# Side-chain chemistry at a minibinder interface with a Paraburkholderia protein

A surface made of β-strands and a short loop, with arginines, carboxylates and hydrophobic side chains lying close together, poses a mixed chemical problem. A partner has to cover the nonpolar groups while compensating the charged ones for the water they lose. The target here, a carboxypeptidase regulatory-like domain-containing protein from Paraburkholderia, presents such a surface to a helical minibinder of 82 residues.

Target sequence: MPAAAQNLQTAAPQAPSRPPANPASPQEMLYYVCGSRGLDTHVTSPDPQHPFNLGVSFVSASTGAPLNEVSVKVRRHGRVLMDFVAAGPYCLFSVPEADYRVEGTYRGEMKFEIVQTGNMNAQIKW

Starting binder sequence: NRELEIDSEEYREIIEAIENVGEDPERKRRARDRLGRSPVIERLLERISDDEEREVYRIITLPKAGERDYQRLARILRRAYQ

Modelled complex:
Amino acid sequence: MPAAAQNLQTAAPQAPSRPPANPASPQEMLYYVCGSRGLDTHVTSPDPQHPFNLGVSFVSASTGAPLNEVSVKVRRHGRVLMDFVAAGPYCLFSVPEADYRVEGTYRGEMKFEIVQTGNMNAQIKW
Amino acid sequence: NRELEIDSEEYREIIEAIENVGEDPERKRRARDRLGRSPVIERLLERISDDEEREVYRIITLPKAGERDYQRLARILRRAYQ
């Protein structure tokens, strides 16, 4: 499986990223992929007209260590647009240009950041 | 089966918390935590414009938000609640 197919929300064979239970708001194309640091150097969006434009990593505040098994929700206007468990500590998103609330829950503790598209280096820390 | 979307008691508690922060750092911290975790806030965000949402996000992420910022936030949320 090409790295680009890891955990993407597309019509292609990558299926683990189902649309949220609440039907997506007017966005027609939402993509994400999660993996290790450096993911952005060898993974591109499945739609070349919609490159990855938002990136979030999950780290320990005390050690800087990457964190796995973070449950992620992405919201705009209160609505959940994506809801998944991250396959790695760094996630890339292709979403319409906006500000998003990216929630991470690590071991039952929820934290969030407001992330503007274009920012590939946001962090949520526990 | 129609559900009431927003608990009025939780709404009032949140509004009271943000209107009463003054310049007290501990009250500000508690208000921010409550704003970030409350389902009522997420339901209210469904009812506001893009510009209002940007202002809400600006205020809740502003480290030095002052009393005027919190009063503006309360005004947005009160309008959305009505």

All structures and effects on binding described here are computed predictions, and none has been measured. Each design is made from the baseline, meaning the best design up to that point, and is compared with it.

## Helix 3 and the loop after helix 4

In the I41F design, binding to the target is predicted to be stronger than in the starting baseline. Binder Ile41, in helix 3, has no persistent contact with the target, and Phe41 only grazes target Arg101. So marginal a contact hardly explains the gain, although the larger ring may help to settle the helix. I41F is carried forward.

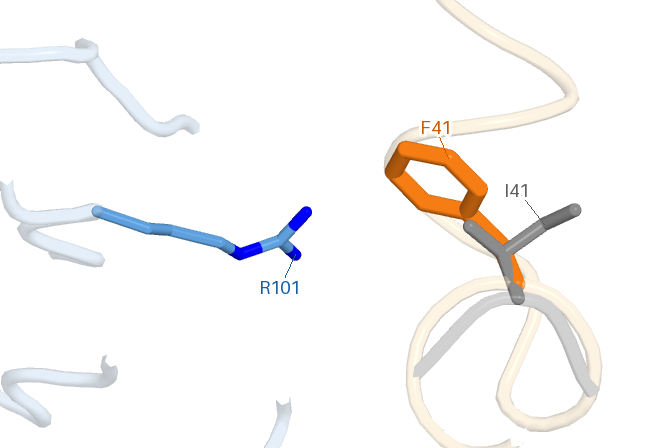
The I41F change beside target Arg101, with the old side chain in gray, the new one in orange and the target in blue. Throughout, dashed lines are the polar contacts of just the one model drawn; the text follows the consensus of the predictions, so the two can differ.

As a result of L62S, predicted affinity stays about the same. Binder position 62 lies in the loop after helix 4, where neither leucine nor serine engages the target consistently. The site appears to accept either a hydrophobic or a small polar side chain, and the baseline keeps Leu62.

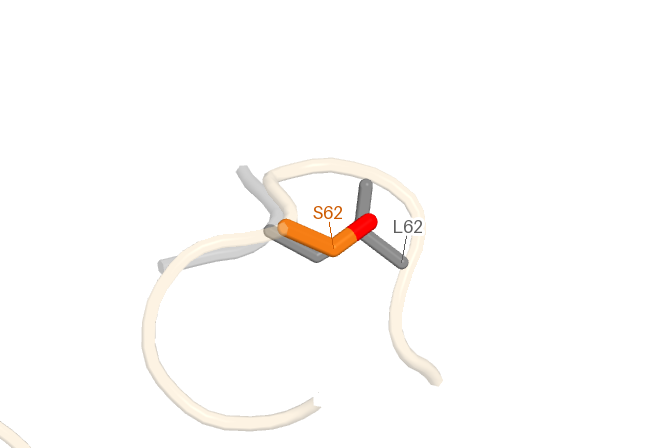
The L62S change, with no target residue near enough to be drawn.

With L45R, binding is expected to fall far below the baseline. Binder Leu45, in helix 3, rests against target His77, whereas the arginine design cannot be placed reliably on the target. A likely reason is that a compact nonpolar contact gives way to a long cationic side chain, close to target Arg75, Arg76 and Arg79.

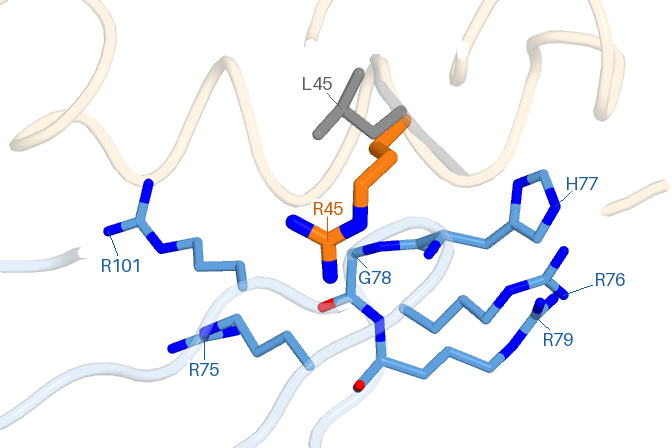
The L45R design laid onto the baseline pose, with target Arg75, Arg76, His77, Gly78, Arg79 and Arg101.

## Helix 4 and the target's His77 loop

In the D50G design, the modelled association is much weaker than in the baseline. Binder Asp50, in helix 4, forms a salt bridge with target Arg76 and a hydrogen bond to target His77. With glycine, no dependable binding arrangement emerges. Glycine has no side chain to supply either interaction, and its flexibility may also loosen the helix.

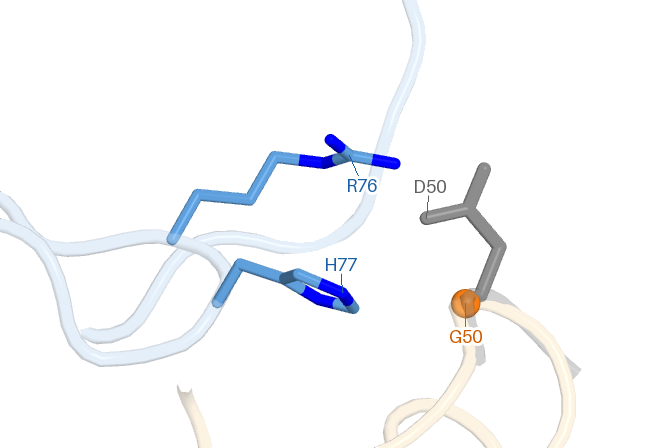
The D50G change beside target Arg76 and His77.

As a result of D50E, predicted affinity drops sharply. Binder Glu50 preserves the salt bridge with target Arg76, but it lies against target His77 without the hydrogen bond that aspartate makes. Binder Glu53 gains a hydrogen bond to that histidine, which evidently does not compensate. Charge alone therefore seems insufficient, and the extra methylene probably spoils the carboxylate's placement.

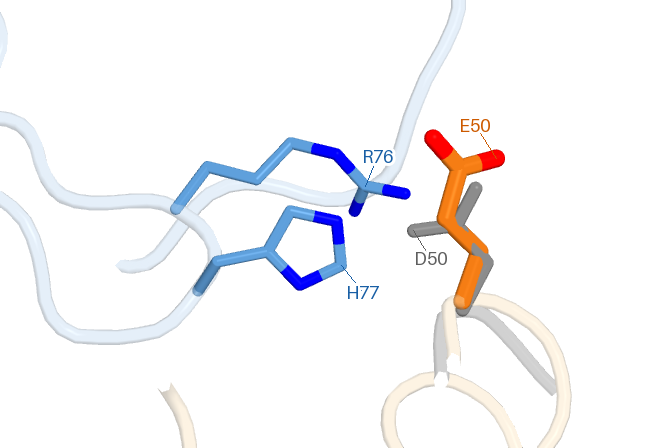
The D50E change beside target Arg76 and His77.

Once D50Y is introduced, binding is expected to decrease greatly relative to the baseline. The complex becomes too uncertain to assign contacts to Tyr50. A bulky neutral ring cannot reproduce the aspartate's salt bridge with target Arg76 and may fit poorly beside target His77. Together, the glycine, glutamate and tyrosine designs suggest a need for both negative charge and short reach, and the binder retains Asp50.

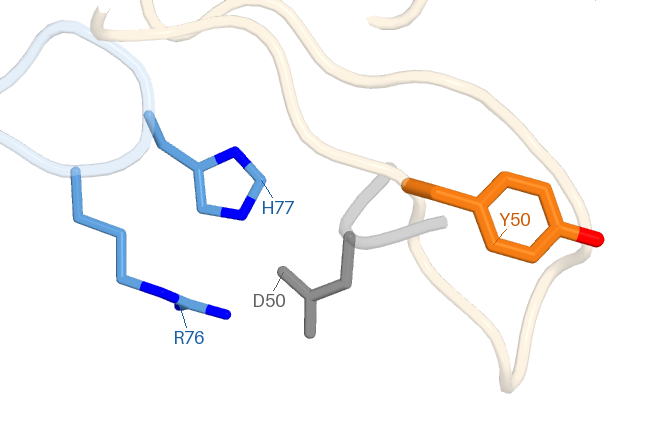
The D50Y design laid onto the baseline pose, with target Arg76 and His77.

In the E53D design, predicted binding is far weaker than in the baseline. Binder Glu53, a turn further along helix 4, lies against target His77 and hydrogen-bonds to its backbone. The aspartate design has no well-defined position on the target. Since the charge is unchanged, the shorter side chain presumably fails to reach that backbone.

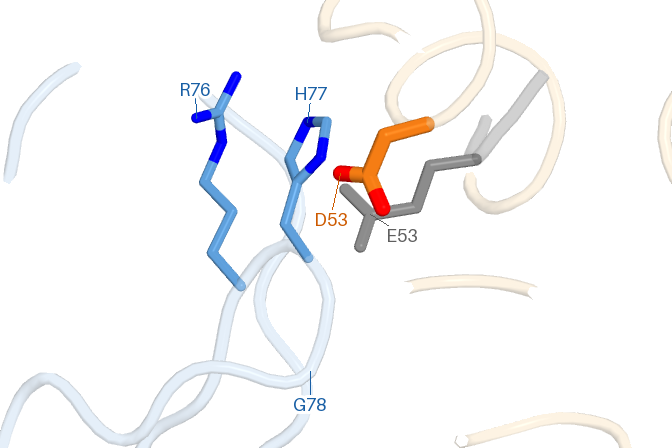
The E53D change beside target Arg76, His77 and Gly78.

## Helix 4 against the target's strands

As a result of T61K, computed affinity holds roughly level. Binder Thr61, at the end of helix 4, contacts target Ile114. Lys61 keeps this contact and adds a salt bridge with target Asp99, while binder Ile60 settles against target Ile114. The added ion pair may only repay the cost of desolvating and ordering a flexible lysine. The baseline keeps Thr61.

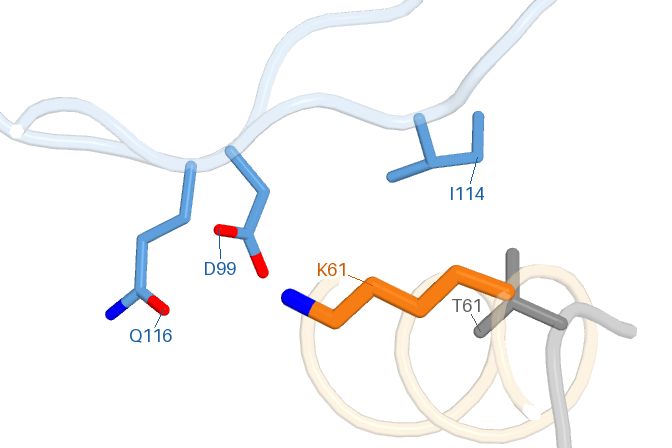
The T61K change beside target Asp99, Ile114 and Gln116.

With I60K, binding is expected to decline steeply from the baseline. Binder Ile60, also in helix 4, only brushes target Phe112 and Ile114, yet the lysine design yields no trustworthy pose. A charge may be poorly tolerated beside these hydrophobic residues, or the isoleucine may support the binder's own fold. A light contact does not mean that a position is free to vary.

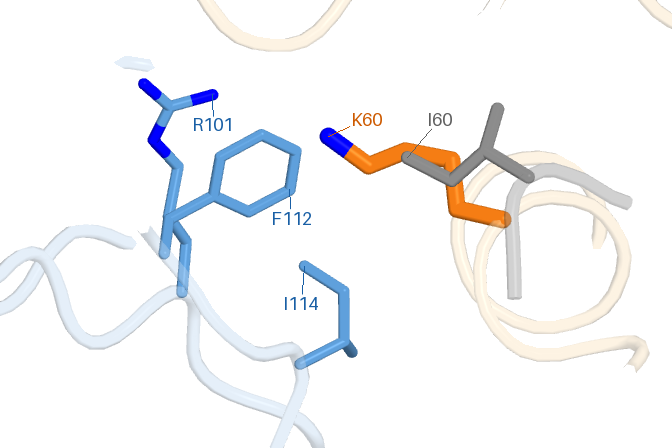
The I60K design laid onto the baseline pose, with target Arg101, Phe112 and Ile114.

## Helix 3 and the outlying helix 5

In the E42D design, the modelled interaction is much stronger than in the baseline. Binder Glu42, in helix 3, touches target Arg75, Gly78 and Arg101 and forms a salt bridge with Arg101, but it also sits near the like charge of target Glu103. Asp42 pairs with both Arg75 and Arg101, keeps the Gly78 contact and no longer approaches Glu103 closely. The shorter side chain thus appears to improve attraction while relieving repulsion.

Other contacts shift as well. Binder Arg32 gains a hydrogen bond to the backbone of target Phe112, and binder Leu45 comes against target Gly78. Binder Glu46 moves from target Gly78 to Arg79, and binder Gly36 loses its backbone hydrogen bond to target Arg101. E42D joins I41F in the baseline.

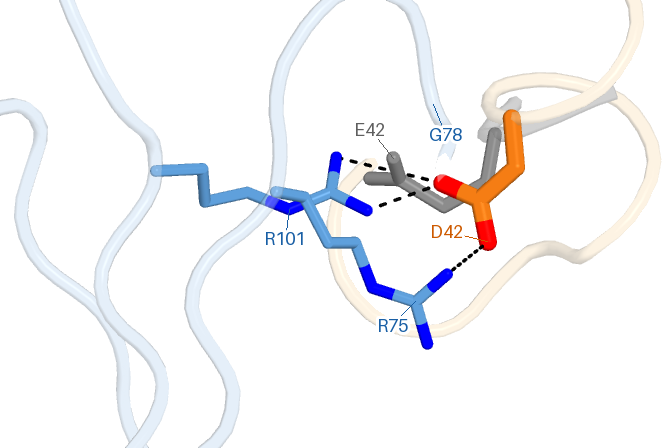
The E42D change beside target Arg75, Gly78 and Arg101.

As a result of A80R, predicted affinity decreases by a wide margin. Neither alanine nor arginine at this position in binder helix 5 makes a lasting contact with the target, so the contacts do not explain the loss. One possibility is that the large charged side chain disturbs the packing of the binder's helices.

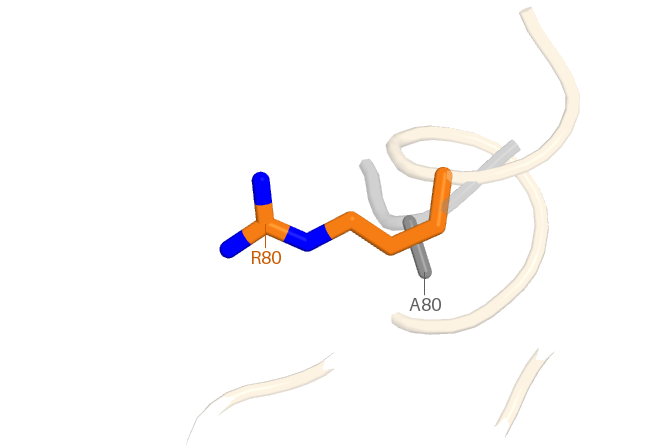
The A80R change, with no target residue near enough to be drawn.

Once L45Y is introduced, binding is expected to be far poorer than in the baseline. Binder Leu45 now fits against target His77 and Gly78, and its backbone hydrogen-bonds to His77. The tyrosine design cannot be positioned with any certainty. As both arginine and neutral tyrosine fare badly here, the shared problem may be excess size or a polar tip in a snug site.

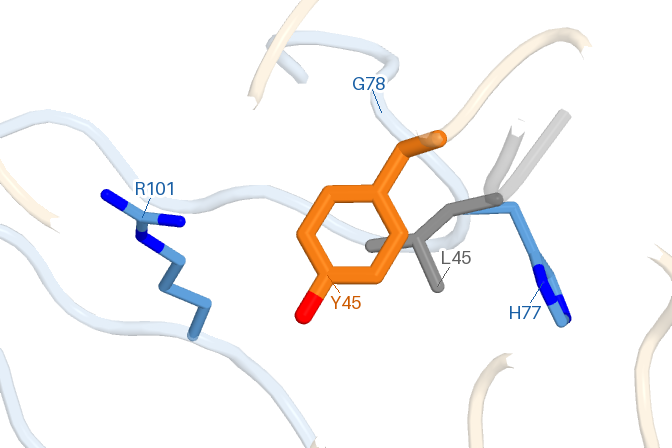
The L45Y change beside target His77, Gly78 and Arg101.

## Helix 2 and the target strand around Phe112

In the G36N design, computed binding is much weaker than in the baseline. Binder Gly36, in helix 2, makes only glancing contact with target Arg101, Glu103, Met110 and Phe112. Asn36 hydrogen-bonds to Arg101 and leans on Phe112. However, binder Arg32 loses its contact with target Phe112, its hydrogen bond to that residue's backbone and its salt bridge with target Glu113. The added side chain probably holds the helix away from the strand, costing more than it gains locally.

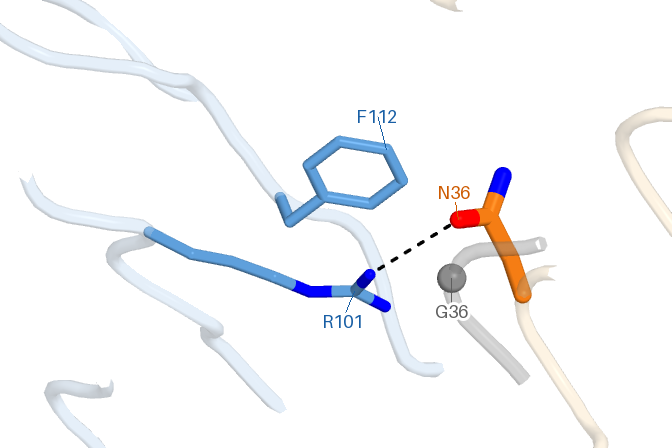
The G36N change beside target Arg101 and Phe112.

As a result of R37V, predicted affinity suffers a large loss. Binder Arg37, in helix 2, donates a hydrogen bond to the backbone of target Met110, whereas Val37 scarcely reaches that residue. The missing hydrogen bond is the likely cause, and the low helix propensity of β-branched valine may contribute.

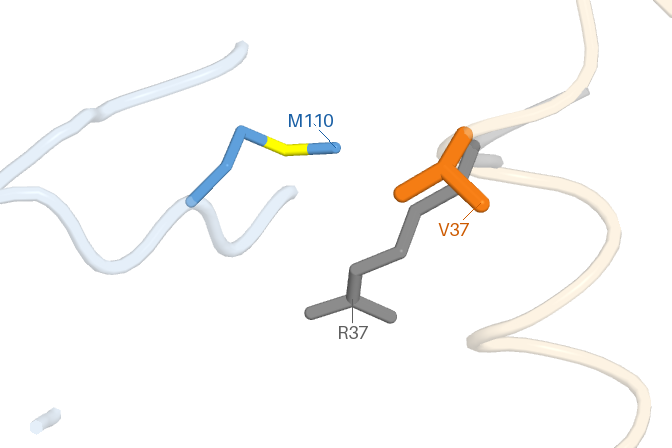
The R37V change beside target Met110.

With A31L, binding is expected to increase relative to the baseline. Binder position 31, in helix 2, has no sustained contact with the target as either alanine or leucine, leaving the gain unexplained by direct contacts. Leucine might improve packing within the binder and so steady the neighbouring Arg32. A31L is carried forward with I41F and E42D.

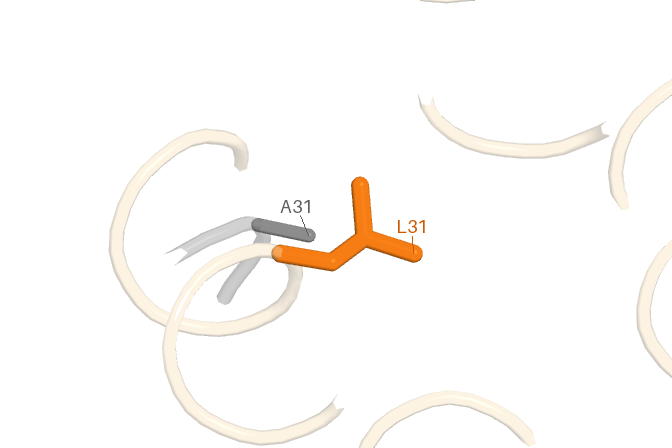
The A31L change, with no target residue near enough to be drawn.

## Helix 4 at the backbone of target His77

In the E53V design, the predicted interaction is far weaker than in the baseline. Binder Val53 still touches target His77, but it cannot make the glutamate's hydrogen bond to the His77 backbone. Read alongside E53D, this suggests that the position needs both a hydrogen-bond acceptor and the length to deliver it. The baseline keeps Glu53.

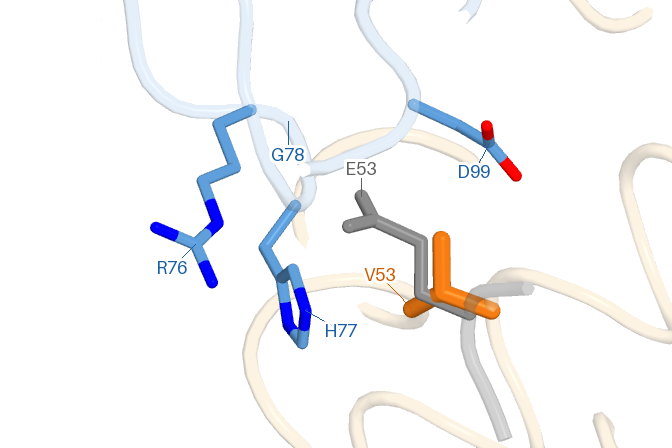
The E53V change beside target Arg76, His77, Gly78 and Asp99.

## The interface as a whole

The best design overall is A31L/I41F/E42D. It is predicted to bind far better than the starting design, and its interface is modelled with confidence.

Final binder sequence: NRELEIDSEEYREIIEAIENVGEDPERKRRLRDRLGRSPVFDRLLERISDDEEREVYRIITLPKAGERDYQRLARILRRAYQ

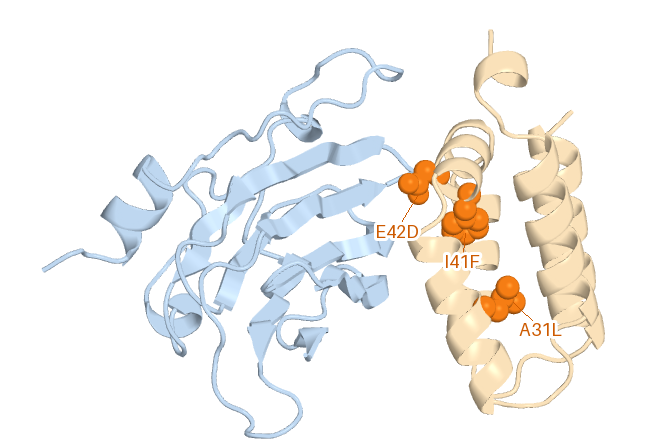
The complete A31L/I41F/E42D complex, with the target in pale blue, the binder in pale orange and the changed side chains as orange spheres.

The predictions favor a binder that meets this target's arginines and His77 loop with carboxylates of matched length. Aspartate is preferred at binder position 42, facing target Arg75 and Arg101, and at position 50, facing target Arg76 and His77. Position 53 calls for the longer glutamate, which reaches the backbone of target His77. Binder Leu45 supplies a compact nonpolar contact with the same loop, supported by hydrogen bonds from the binder backbone at positions 45, 46 and 48.

Along the target's strands, the favored arrangement has binder Arg32 and Arg37 bonding to the backbone at target Phe112 and Met110 respectively, with binder Gly36 apparently leaving room for a close approach. Binder Tyr57 and Thr61 cover target Ile114, with a nonpolar Ile60 beside them. Binder Leu31 and Phe41 are favored despite little or no direct contact, while lysine at 61 and serine at 62 make little difference.

The changes to avoid, according to these predictions, are lengthening, shortening or removing the matched carboxylates, placing larger polar side chains at binder positions 36 or 45, exchanging Arg37 for a short nonpolar residue, and introducing a long cationic side chain at 60 or 80.